# UPF0235 protein VMP03_15980 and a nanobody: what each edit does at the interface

The target is UPF0235 protein VMP03_15980, a bacterial protein.

Target sequence: MAGEGVWRVGGDLLLDVRLTPRADRDRIDGPSTLSDDATVLAVRVRAVPEDGKANAALTMLLAKALGLPKSRVTLETGATQRRKTLRIADADDAVEAAVRALLAR

Starting nanobody, numbered sequentially from its first residue: QVQLVESGGGLVQAGGSLRLSCAASGYTGSVLNYGWFRQAPGKEREGVAAMFLGSGTTLYADSVKGRFTISRDKGKNTVYLQMDSLKPEDTATYYCAAKILDGGGTTKSHWGQGTQVTVSS

Structure prediction before any mutation:
Amino acid sequence: MAGEGVWRVGGDLLLDVRLTPRADRDRIDGPSTLSDDATVLAVRVRAVPEDGKANAALTMLLAKALGLPKSRVTLETGATQRRKTLRIADADDAVEAAVRALLAR
Amino acid sequence: QVQLVESGGGLVQAGGSLRLSCAASGYTGSVLNYGWFRQAPGKEREGVAAMFLGSGTTLYADSVKGRFTISRDKGKNTVYLQMDSLKPEDTATYYCAAKILDGGGTTKSHWGQGTQVTVSS
């Protein structure tokens, strides 16, 4: 089943996440705990939600996990909400496989 | 439950235009983004356009940039794909997709059944 939690449009990946700020650690937890039909990647960060700090920590954590410069991971929707869509620019097949592996955990 | 219904496909000569529509219904939460995908026989499905409703950002595949425009009707749950300067290689089944946050906090992708676009030379 293609496309759950991540869409490819051109050279870009669109990854849906749920961000939990003020956590005790930065961690990519995997897909939603409610079902295999989950379409979001659950992520926790220590950073507070204020002034975009949690959003910045999120994009940095994802970029690091994928081996990408932080400029290739940007927030497209949900700046003030827990539910967000990240854009991963110029994602090759290896990056796409890594993203899909995070959603398969 | 959630339904996405595409319309507006058909047969058109190369250089012509079509406008696809996708009506979304049956959900209780919010649409987060829309996408248009296409699949020709024997080929992989490819994303051609996406729209993020929060930011207003739109994205396009390189093969359709400048020719296709994704838009929506703010008053209705309808997304459009305006397809201009159509080429035979645009021939495909076109699918509407939406990522919808339901009232229980779960985001799921939903897909339409597809509408055929055929571009004759």

Every structure and every binding outcome below is a computed prediction; nothing here has been measured in the lab.

## Round 1: L101Q, G105S, S109R

All three edits sit in CDR3 of the starting design, which is the first reference. None of the binder's L101, G105 or S109 has a steady contact with the target beforehand. The edits put a polar amide at 101, a small hydroxyl at 105 and a long positive charge at 109.

With L101Q, G105S and S109R together, the predicted affinity of the binder for the target falls. The reference stays as it was. The new complex isn't predicted with enough confidence to read contacts from it, so the cause is open. One possibility is that S109R adds positive charge facing a target surface that already has several arginines, but the three edits can't be separated.

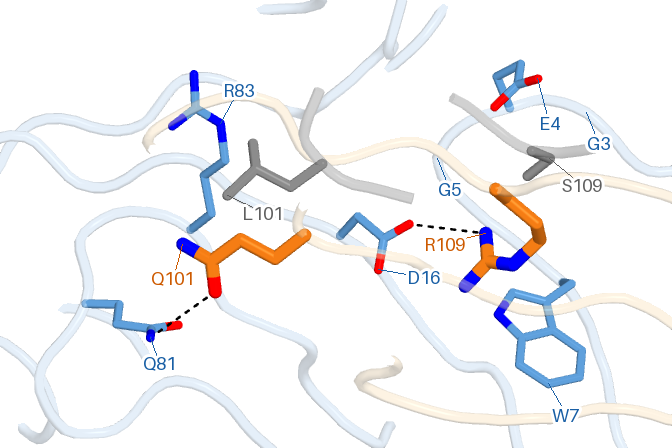
Close-up of S109R and L101Q near target residues W7, D16 and R83, with the old side chains gray, the new ones orange and the target's residues blue. In every panel, a dashed line is a polar contact in that particular model; the text goes by what most predictions agree on, which may be fewer bonds.

## Round 2: S55Y

S55 is in the binder's CDR2 and only grazes the target's E76. The edit swaps a small polar side chain for a large aromatic one.

Swapping in S55Y is predicted to leave an equally good binder of the target, so the reference doesn't change. Y55 does rest against E76 more fully, and the backbone of the binder's G47 gains a hydrogen bond with the backbone of the target's G10. The likely reading is that an aromatic ring gets little from an acidic partner like E76, so more contact here needn't mean more affinity.

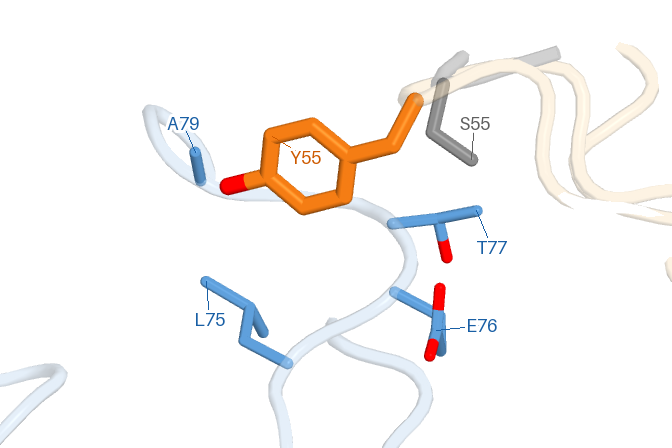
Close-up of S55Y with target residues L75, E76, T77 and A79.

## Round 3: L59F, S109L

L59, at the end of CDR2, sits against the target's L14, a greasy side chain meeting another. S109, in CDR3, has no steady partner. The edits make 59 aromatic and 109 hydrophobic.

For the binder in complex with the target, the L59F and S109L variant is predicted to be an affinity-reducing change. The reference holds. No reliable placement comes out for either new side chain. Phenylalanine is still hydrophobic, so if 59 is to blame, shape probably matters more than greasiness, but S109L came along and may share the blame.

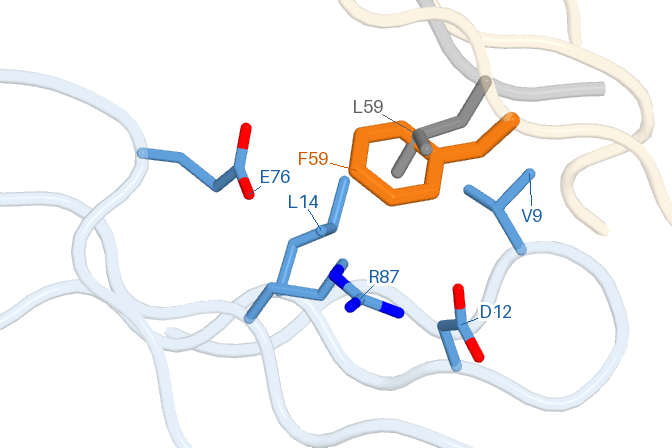
Close-up of L59F with target residues V9, D12, L14, E76 and R87.

## Round 4: L59W

Here position 59 changes alone. The reference still has L59 against the target's L14, and the edit puts in the largest side chain available.

If L59W is applied to the binder, binding is predicted to go down, and the edit isn't kept. W59 has no dependable position in the predicted complex, so no contact can be blamed. Its bulk is the plainest suspect: the spot that takes a leucine may not have room for two fused rings.

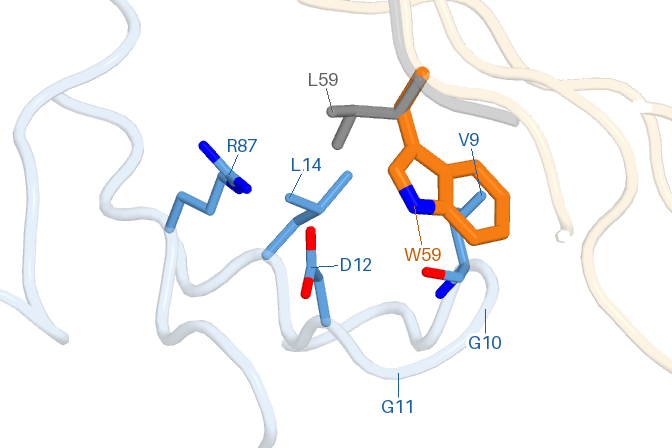
Close-up of L59W, laid onto the earlier design's pose, with target residues V9, D12, L14 and R87.

## Round 5: G105Y

G105 is in CDR3 and touches nothing steadily on the target. The edit replaces the smallest residue, which has no side chain, with a large aromatic one.

G105Y was evaluated for its effect on binding to the target, and the predicted call is strongly favorable. It is carried forward, so the reference now has Y105. Oddly, Y105 itself has no steady target contact either. The gains are next door: T106 packs against the target's R83 and hydrogen-bonds to it through its backbone, and the backbone of K108 hydrogen-bonds to the target's D36. Perhaps losing a flexible glycine helps CDR3 hold its shape, though the contacts alone don't prove it.

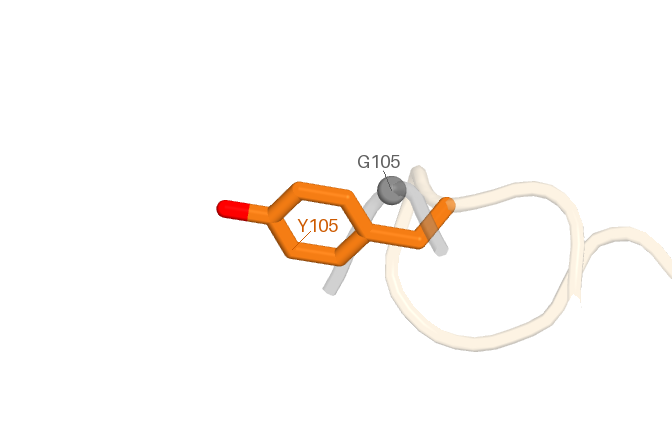
Close-up of G105Y, with the old binder laid onto the new pose and no target residue close enough to be drawn.

## Round 6: T106E

In the new reference, the binder's T106 packs against the target's R83 and bonds to it through its backbone. The edit trades a small, neutral side chain for a negative one, in a neighborhood with target arginines.

Change: T106E. Predicted effect on the binder's hold on the target: much looser. The reference keeps T106. E106 does find a salt bridge, with the target's R18, and the backbones of T107 and S109 pick up hydrogen bonds to R83 and D36. But T106's contacts with R83 go, as do K108's backbone bond to D36 and L59's packing on D12. The new charge pair apparently doesn't pay for that rearrangement.

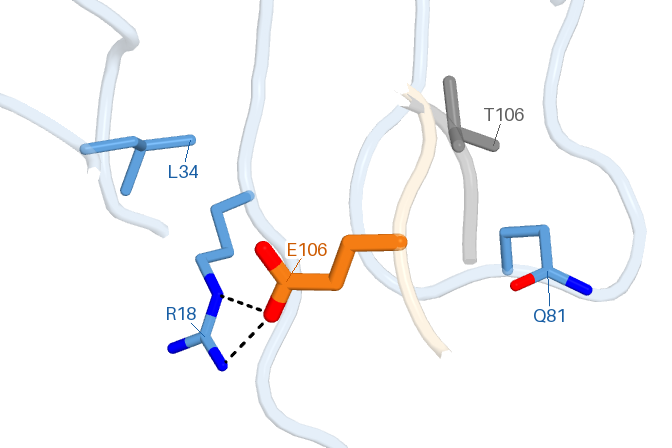
Close-up of T106E, with the old binder laid onto the new pose and target residues R18, L34 and Q81.

## Round 7: T57R, D102I, K108S

T57, in CDR2, only brushes the target's E76. D102, in CDR3, has no steady contact. K108, also in CDR3, packs on the target's A38 and bonds to D36 through its backbone.

With T57R, D102I and K108S, the predicted affinity of the binder for the target stays about where it was, and the reference is unchanged. R57 forms a salt bridge with E76, though it also lies close to the like-charged R87. S108 keeps only faint contact with D36 and R83, I102 finds nothing steady, and contact with R83 passes from T106 to T107. A gain at 57 may be offset by a loss at 108, but the round can't show that.

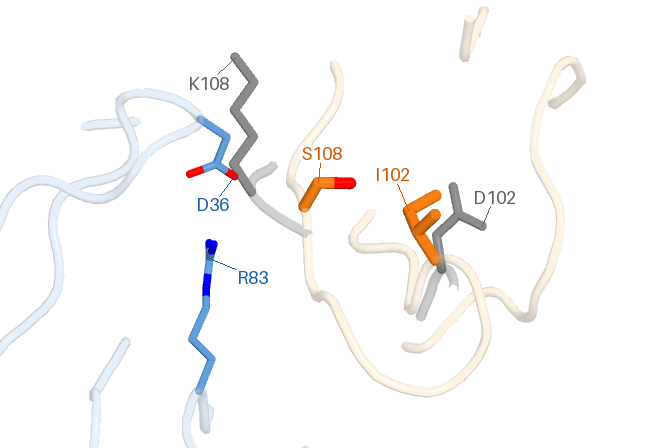
Close-up of K108S and D102I, with the old binder laid onto the new pose and target residues D36 and R83.

## Round 8: T106Q, S109I

T106 again starts with its packing and backbone bond to the target's R83. S109, in the current reference, packs on the target's W7 and hydrogen-bonds to it. The edits lengthen 106 into an amide and make 109 a branched hydrophobe.

Swapping in T106Q and S109I is predicted to leave a much weaker binder of the target. Neither edit is kept. The predicted complex is too uncertain to assign new contacts. Isoleucine's side chain can't hydrogen-bond as serine's can, which is a likely part of the loss, but T106Q may contribute just as much.

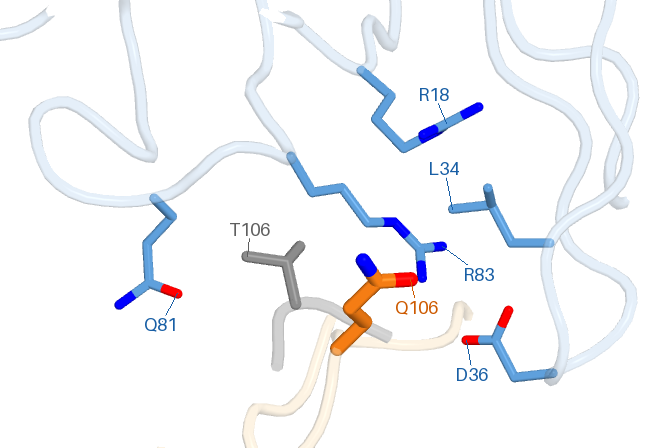
Close-up of T106Q with target residues R18, L34, D36, Q81 and R83.

## Round 9: L59Y

By now the binder's L59 is better buried than at the start, packing on V9, D12, L14 and R87 of the target. The edit brings in an aromatic ring with a hydroxyl.

For the binder in complex with the target, the L59Y variant is predicted to be a strongly affinity-reducing change. L59 stays. Y59 can't be placed with confidence. As with tryptophan, this is a single edit, so the result does belong to position 59: a big ring seems a poor stand-in for a compact leucine.

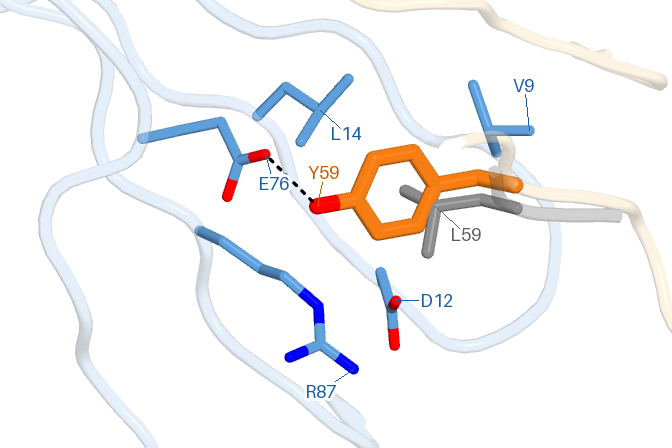
Close-up of L59Y with target residues V9, D12, L14, E76 and R87.

## Round 10: Y34G, L59N, G104L

Y34, in CDR1, lightly touches the target's W7. L59 has the four-residue packing just described. G104, in CDR3, hydrogen-bonds to the target's Q81 through its backbone. The edits strip the side chain from 34, make 59 polar and add a hydrophobe at 104.

If Y34G, L59N and G104L are applied together, binding is predicted to go down sharply, so the reference stays put. None of the three new residues has a trustworthy pose. Asparagine is polar and would suit the target's L14 and V9 badly, which fits the result, but no single edit can be held responsible.

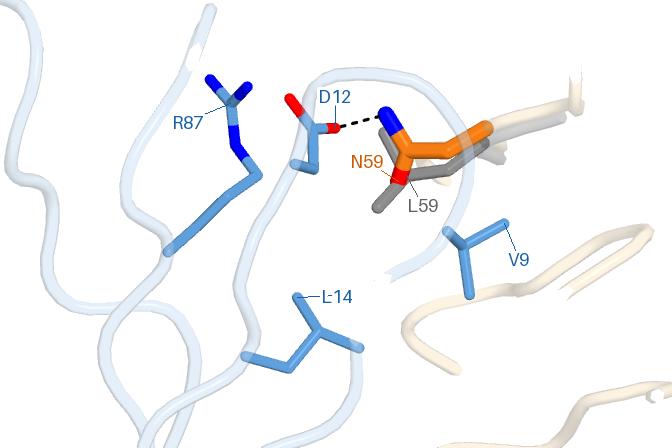
Close-up of L59N with target residues V9, D12, L14 and R87.

## Round 11: F52W

F52, in CDR2, packs on L14, E76 and T77 of the target. The edit keeps the position aromatic and makes it bigger.

F52W was evaluated for its effect on binding to the target, and the predicted call is strongly unfavorable. F52 remains. W52 keeps all three old neighbors and adds T85, N33 now packs on W7, and Y105's backbone bonds to R83. Against that, T106 no longer packs on R83 and K108 loses its backbone bond to D36. The larger ring probably costs CDR3 some of its fit, even while its own contacts look fine.

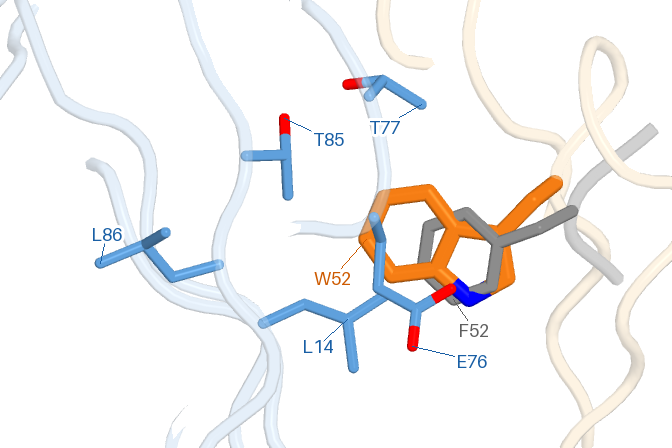
Close-up of F52W with target residues L14, E76, T77 and T85.

## Round 12: L32N, N33Y

Both edits are in CDR1. L32 barely meets the target's T77, and N33 barely meets W7. The pair makes 32 polar and 33 aromatic.

Change: L32N and N33Y. Predicted effect on the binder's hold on the target: tighter. Both are carried forward into the new reference. N32 hydrogen-bonds to T77 and T85, while Y33 packs on W7, L14, D16 and T85 and hydrogen-bonds to D16. This comes despite T106 losing its contacts with R83 and K108 its backbone bond to D36. The likely reason is matched chemistry, an amide facing threonines and a ring facing a tryptophan, though the two edits share the credit.

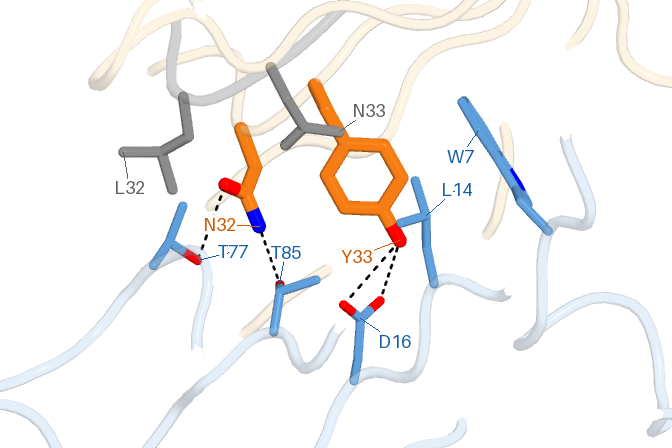
Close-up of N33Y and L32N with target residues W7, L14, D16, T77 and T85.

## Round 13: T57R, D102L, G104P

T57 still only brushes the target's E76, and D102 still has no steady contact. G104 now bonds to the target's R83 through its backbone. The edits add a positive charge at 57, a hydrophobe at 102 and a rigid proline at 104.

With T57R, D102L and G104P, the predicted affinity of the binder for the target rises, and all three join the reference. R57 makes a salt bridge with E76. L102 and P104 touch the target only lightly, and G104's backbone bond is gone. Elsewhere, A50 packs on V9, K99 packs on D16, and G47 and G10 bond backbone to backbone, while F52 lets go of T85. Opposite charges at 57 and E76 are the clearest gain, but this round alone can't isolate it.

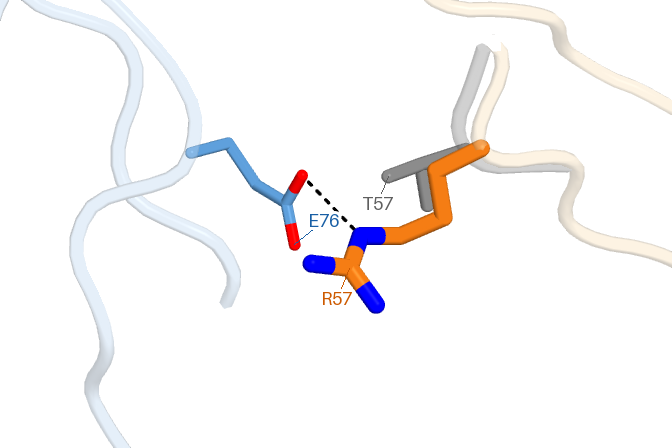
Close-up of T57R with target residue E76.

## Round 14: F52H, A98R, L101V

F52 packs on L14, E76 and T77 of the target. A98, in CDR3, lightly touches W7, and L101 now packs on R83. The edits make 52 a smaller, more polar ring, 98 long and charged, and 101 slightly shorter.

Swapping in F52H, A98R and L101V is predicted to leave a much weaker binder of the target, and the reference is untouched. H52 keeps only T77, R98 does no more than A98 did, and V101 just grazes R83. Y33 also loses its hydrogen bond to D16. Histidine's polarity probably suits L14 less well than phenylalanine does, but three edits are tangled here.

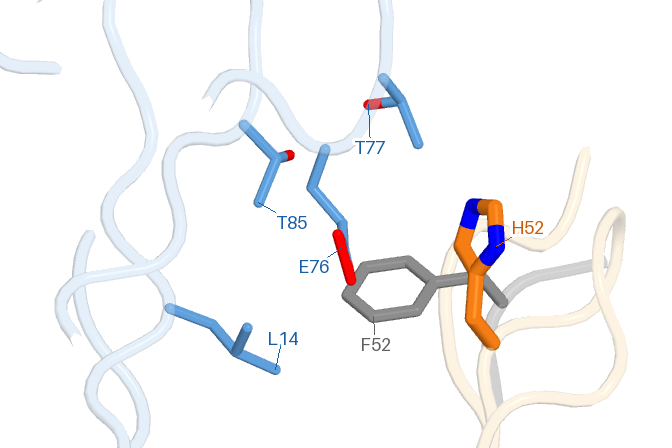
Close-up of F52H with target residues L14, E76, T77 and T85.

## Round 15: N32E

N32 hydrogen-bonds to the target's T77 and T85 and packs on T77. The edit keeps a similar size but adds a negative charge.

For the binder in complex with the target, the N32E variant is predicted to be a strongly affinity-reducing change. N32 stays. E32 turns to R83 instead, with a salt bridge, and the threonine bonds vanish. K99 stops packing on D16, and the backbones of G103 and Y105 lose their bonds to R83 and R18. As with T106E, a new salt bridge seems to be bought at the cost of a better-fitting network.

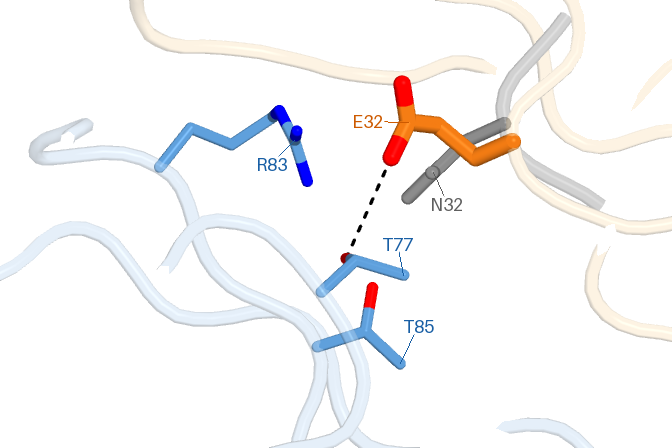
Close-up of N32E with target residues T77, R83 and T85.

## Round 16: A97Y

A97, at the start of CDR3, packs its small side chain on the target's W7. The edit puts a large ring there.

If A97Y is applied to the binder, binding is predicted to go down sharply, so A97 is retained. The whole binder shifts on the target: Y97 lands on A2, N32 loses its bonds to T77 and T85, Y33 loses its bond to D16, and K99 ends up near the like-charged R83. The ring is probably too bulky for the space alanine fills.

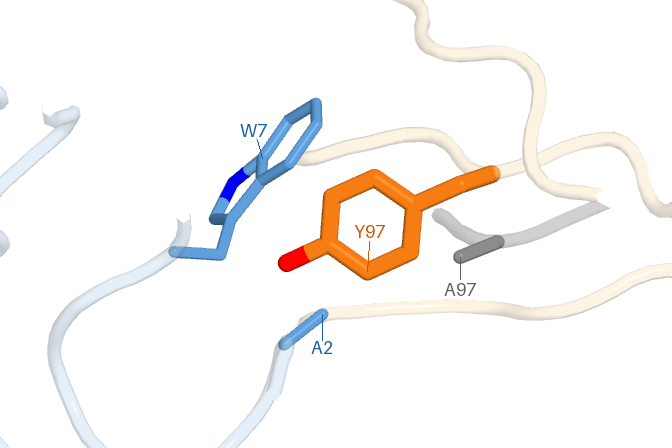
Close-up of A97Y with target residues A2 and W7.

## Round 17: R57S

R57 holds a salt bridge with the target's E76. The edit removes the charge and leaves a short hydroxyl.

R57S was evaluated for its effect on binding to the target, and the predicted call is unfavorable. The reference keeps R57. S57 barely reaches E76, and the backbones of Y105 and T106 lose their bonds to R18 and R83, while T107 no longer packs on V40. As a single edit, this supports the idea that arginine's charge opposite E76 is useful.

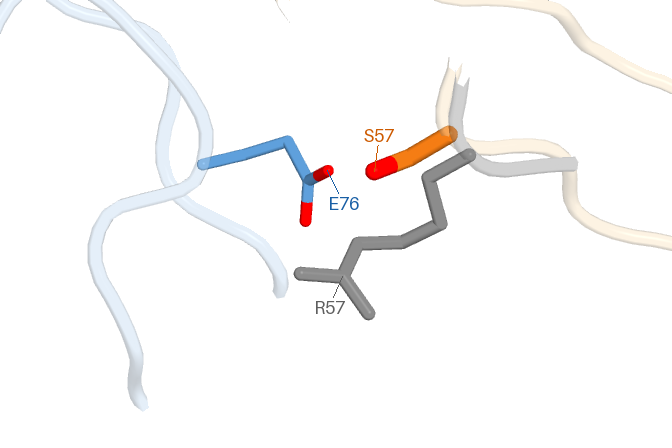
Close-up of R57S with target residue E76.

## Round 18: L101G, T106K

L101 packs on the target's R83. T106 packs on L34 and A38 and bonds to R83 through its backbone. The edits remove one side chain and make the other long and positive.

Change: L101G and T106K. Predicted effect on the binder's hold on the target: much looser. Neither is kept. G101 and K106 have only faint contacts left, N32 loses its bonds to T77 and T85, and A50 comes off V9. Lysine near R83 sets like charges close together, a plausible part of the loss, though L101G can't be ruled out.

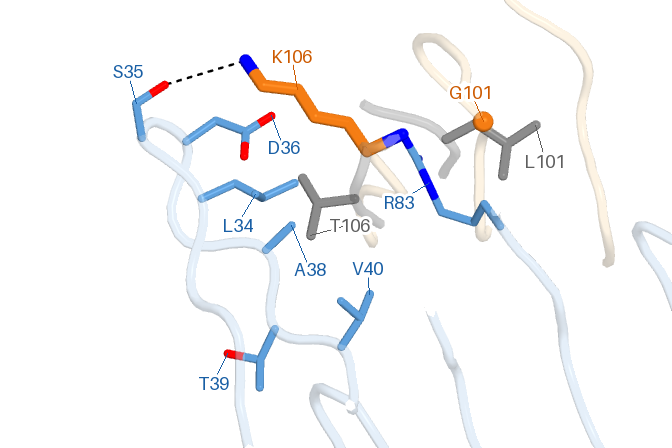
Close-up of T106K and L101G with target residues L34, D36, A38 and R83.

## The best design, and what this target wants

The best design is the reference from round 13, carrying L32N, N33Y, T57R, D102L, G104P and G105Y. It is predicted to bind far better than the starting nanobody.

Final sequence: QVQLVESGGGLVQAGGSLRLSCAASGYTGSVNYYGWFRQAPGKEREGVAAMFLGSGRTLYADSVKGRFTISRDKGKNTVYLQMDSLKPEDTATYYCAAKILLGPYTTKSHWGQGTQVTVSS

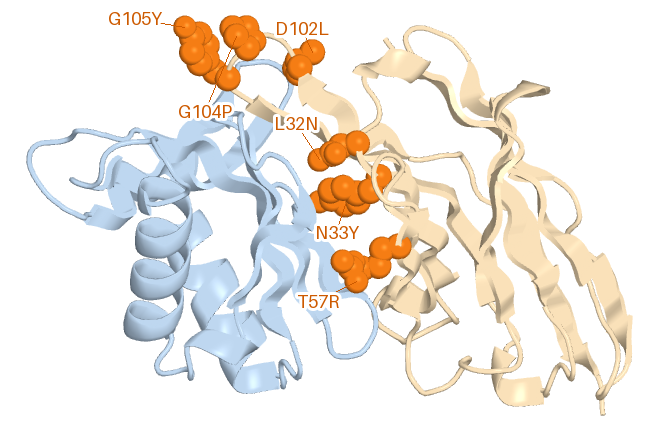
The whole final complex, with the target pale blue, the binder pale orange and the side chains that differ from the start as orange spheres.

The predictions favor a compact hydrophobe at 59, against the target's L14, D12 and R87. Tryptophan and tyrosine each do worse there alone, and phenylalanine and asparagine do worse in company. At 52 they favor phenylalanine over L14, E76 and T77: tryptophan alone is much worse, and histidine fails within a group. Alanine at 97 should stay small beneath W7.

In CDR1, asparagine at 32 suits T77 and T85, and a glutamate there is much worse. Tyrosine at 33 looks well matched to W7, L14 and D16, though it was only tried together with N32. At 57, a positive charge opposite E76 is favored, since serine costs affinity.

In CDR3, tyrosine at 105 brings a large predicted gain, and in the final complex it packs on R18. Threonine at 106 sits by L34 and A38, with its backbone bonded to R83. Glutamate alone is much worse, and glutamine and lysine fail in pairs. Leucine at 101 and serine at 109 look worth keeping, but their replacements were never tested alone. The separate shares of D102L and G104P are unknown too.

What to avoid, then, is extra bulk at 52, 59 or 97, and a new salt bridge that breaks up contacts already in place. Charge seems to help where it meets an opposite partner and leaves the rest of the interface alone, as R57 does with E76.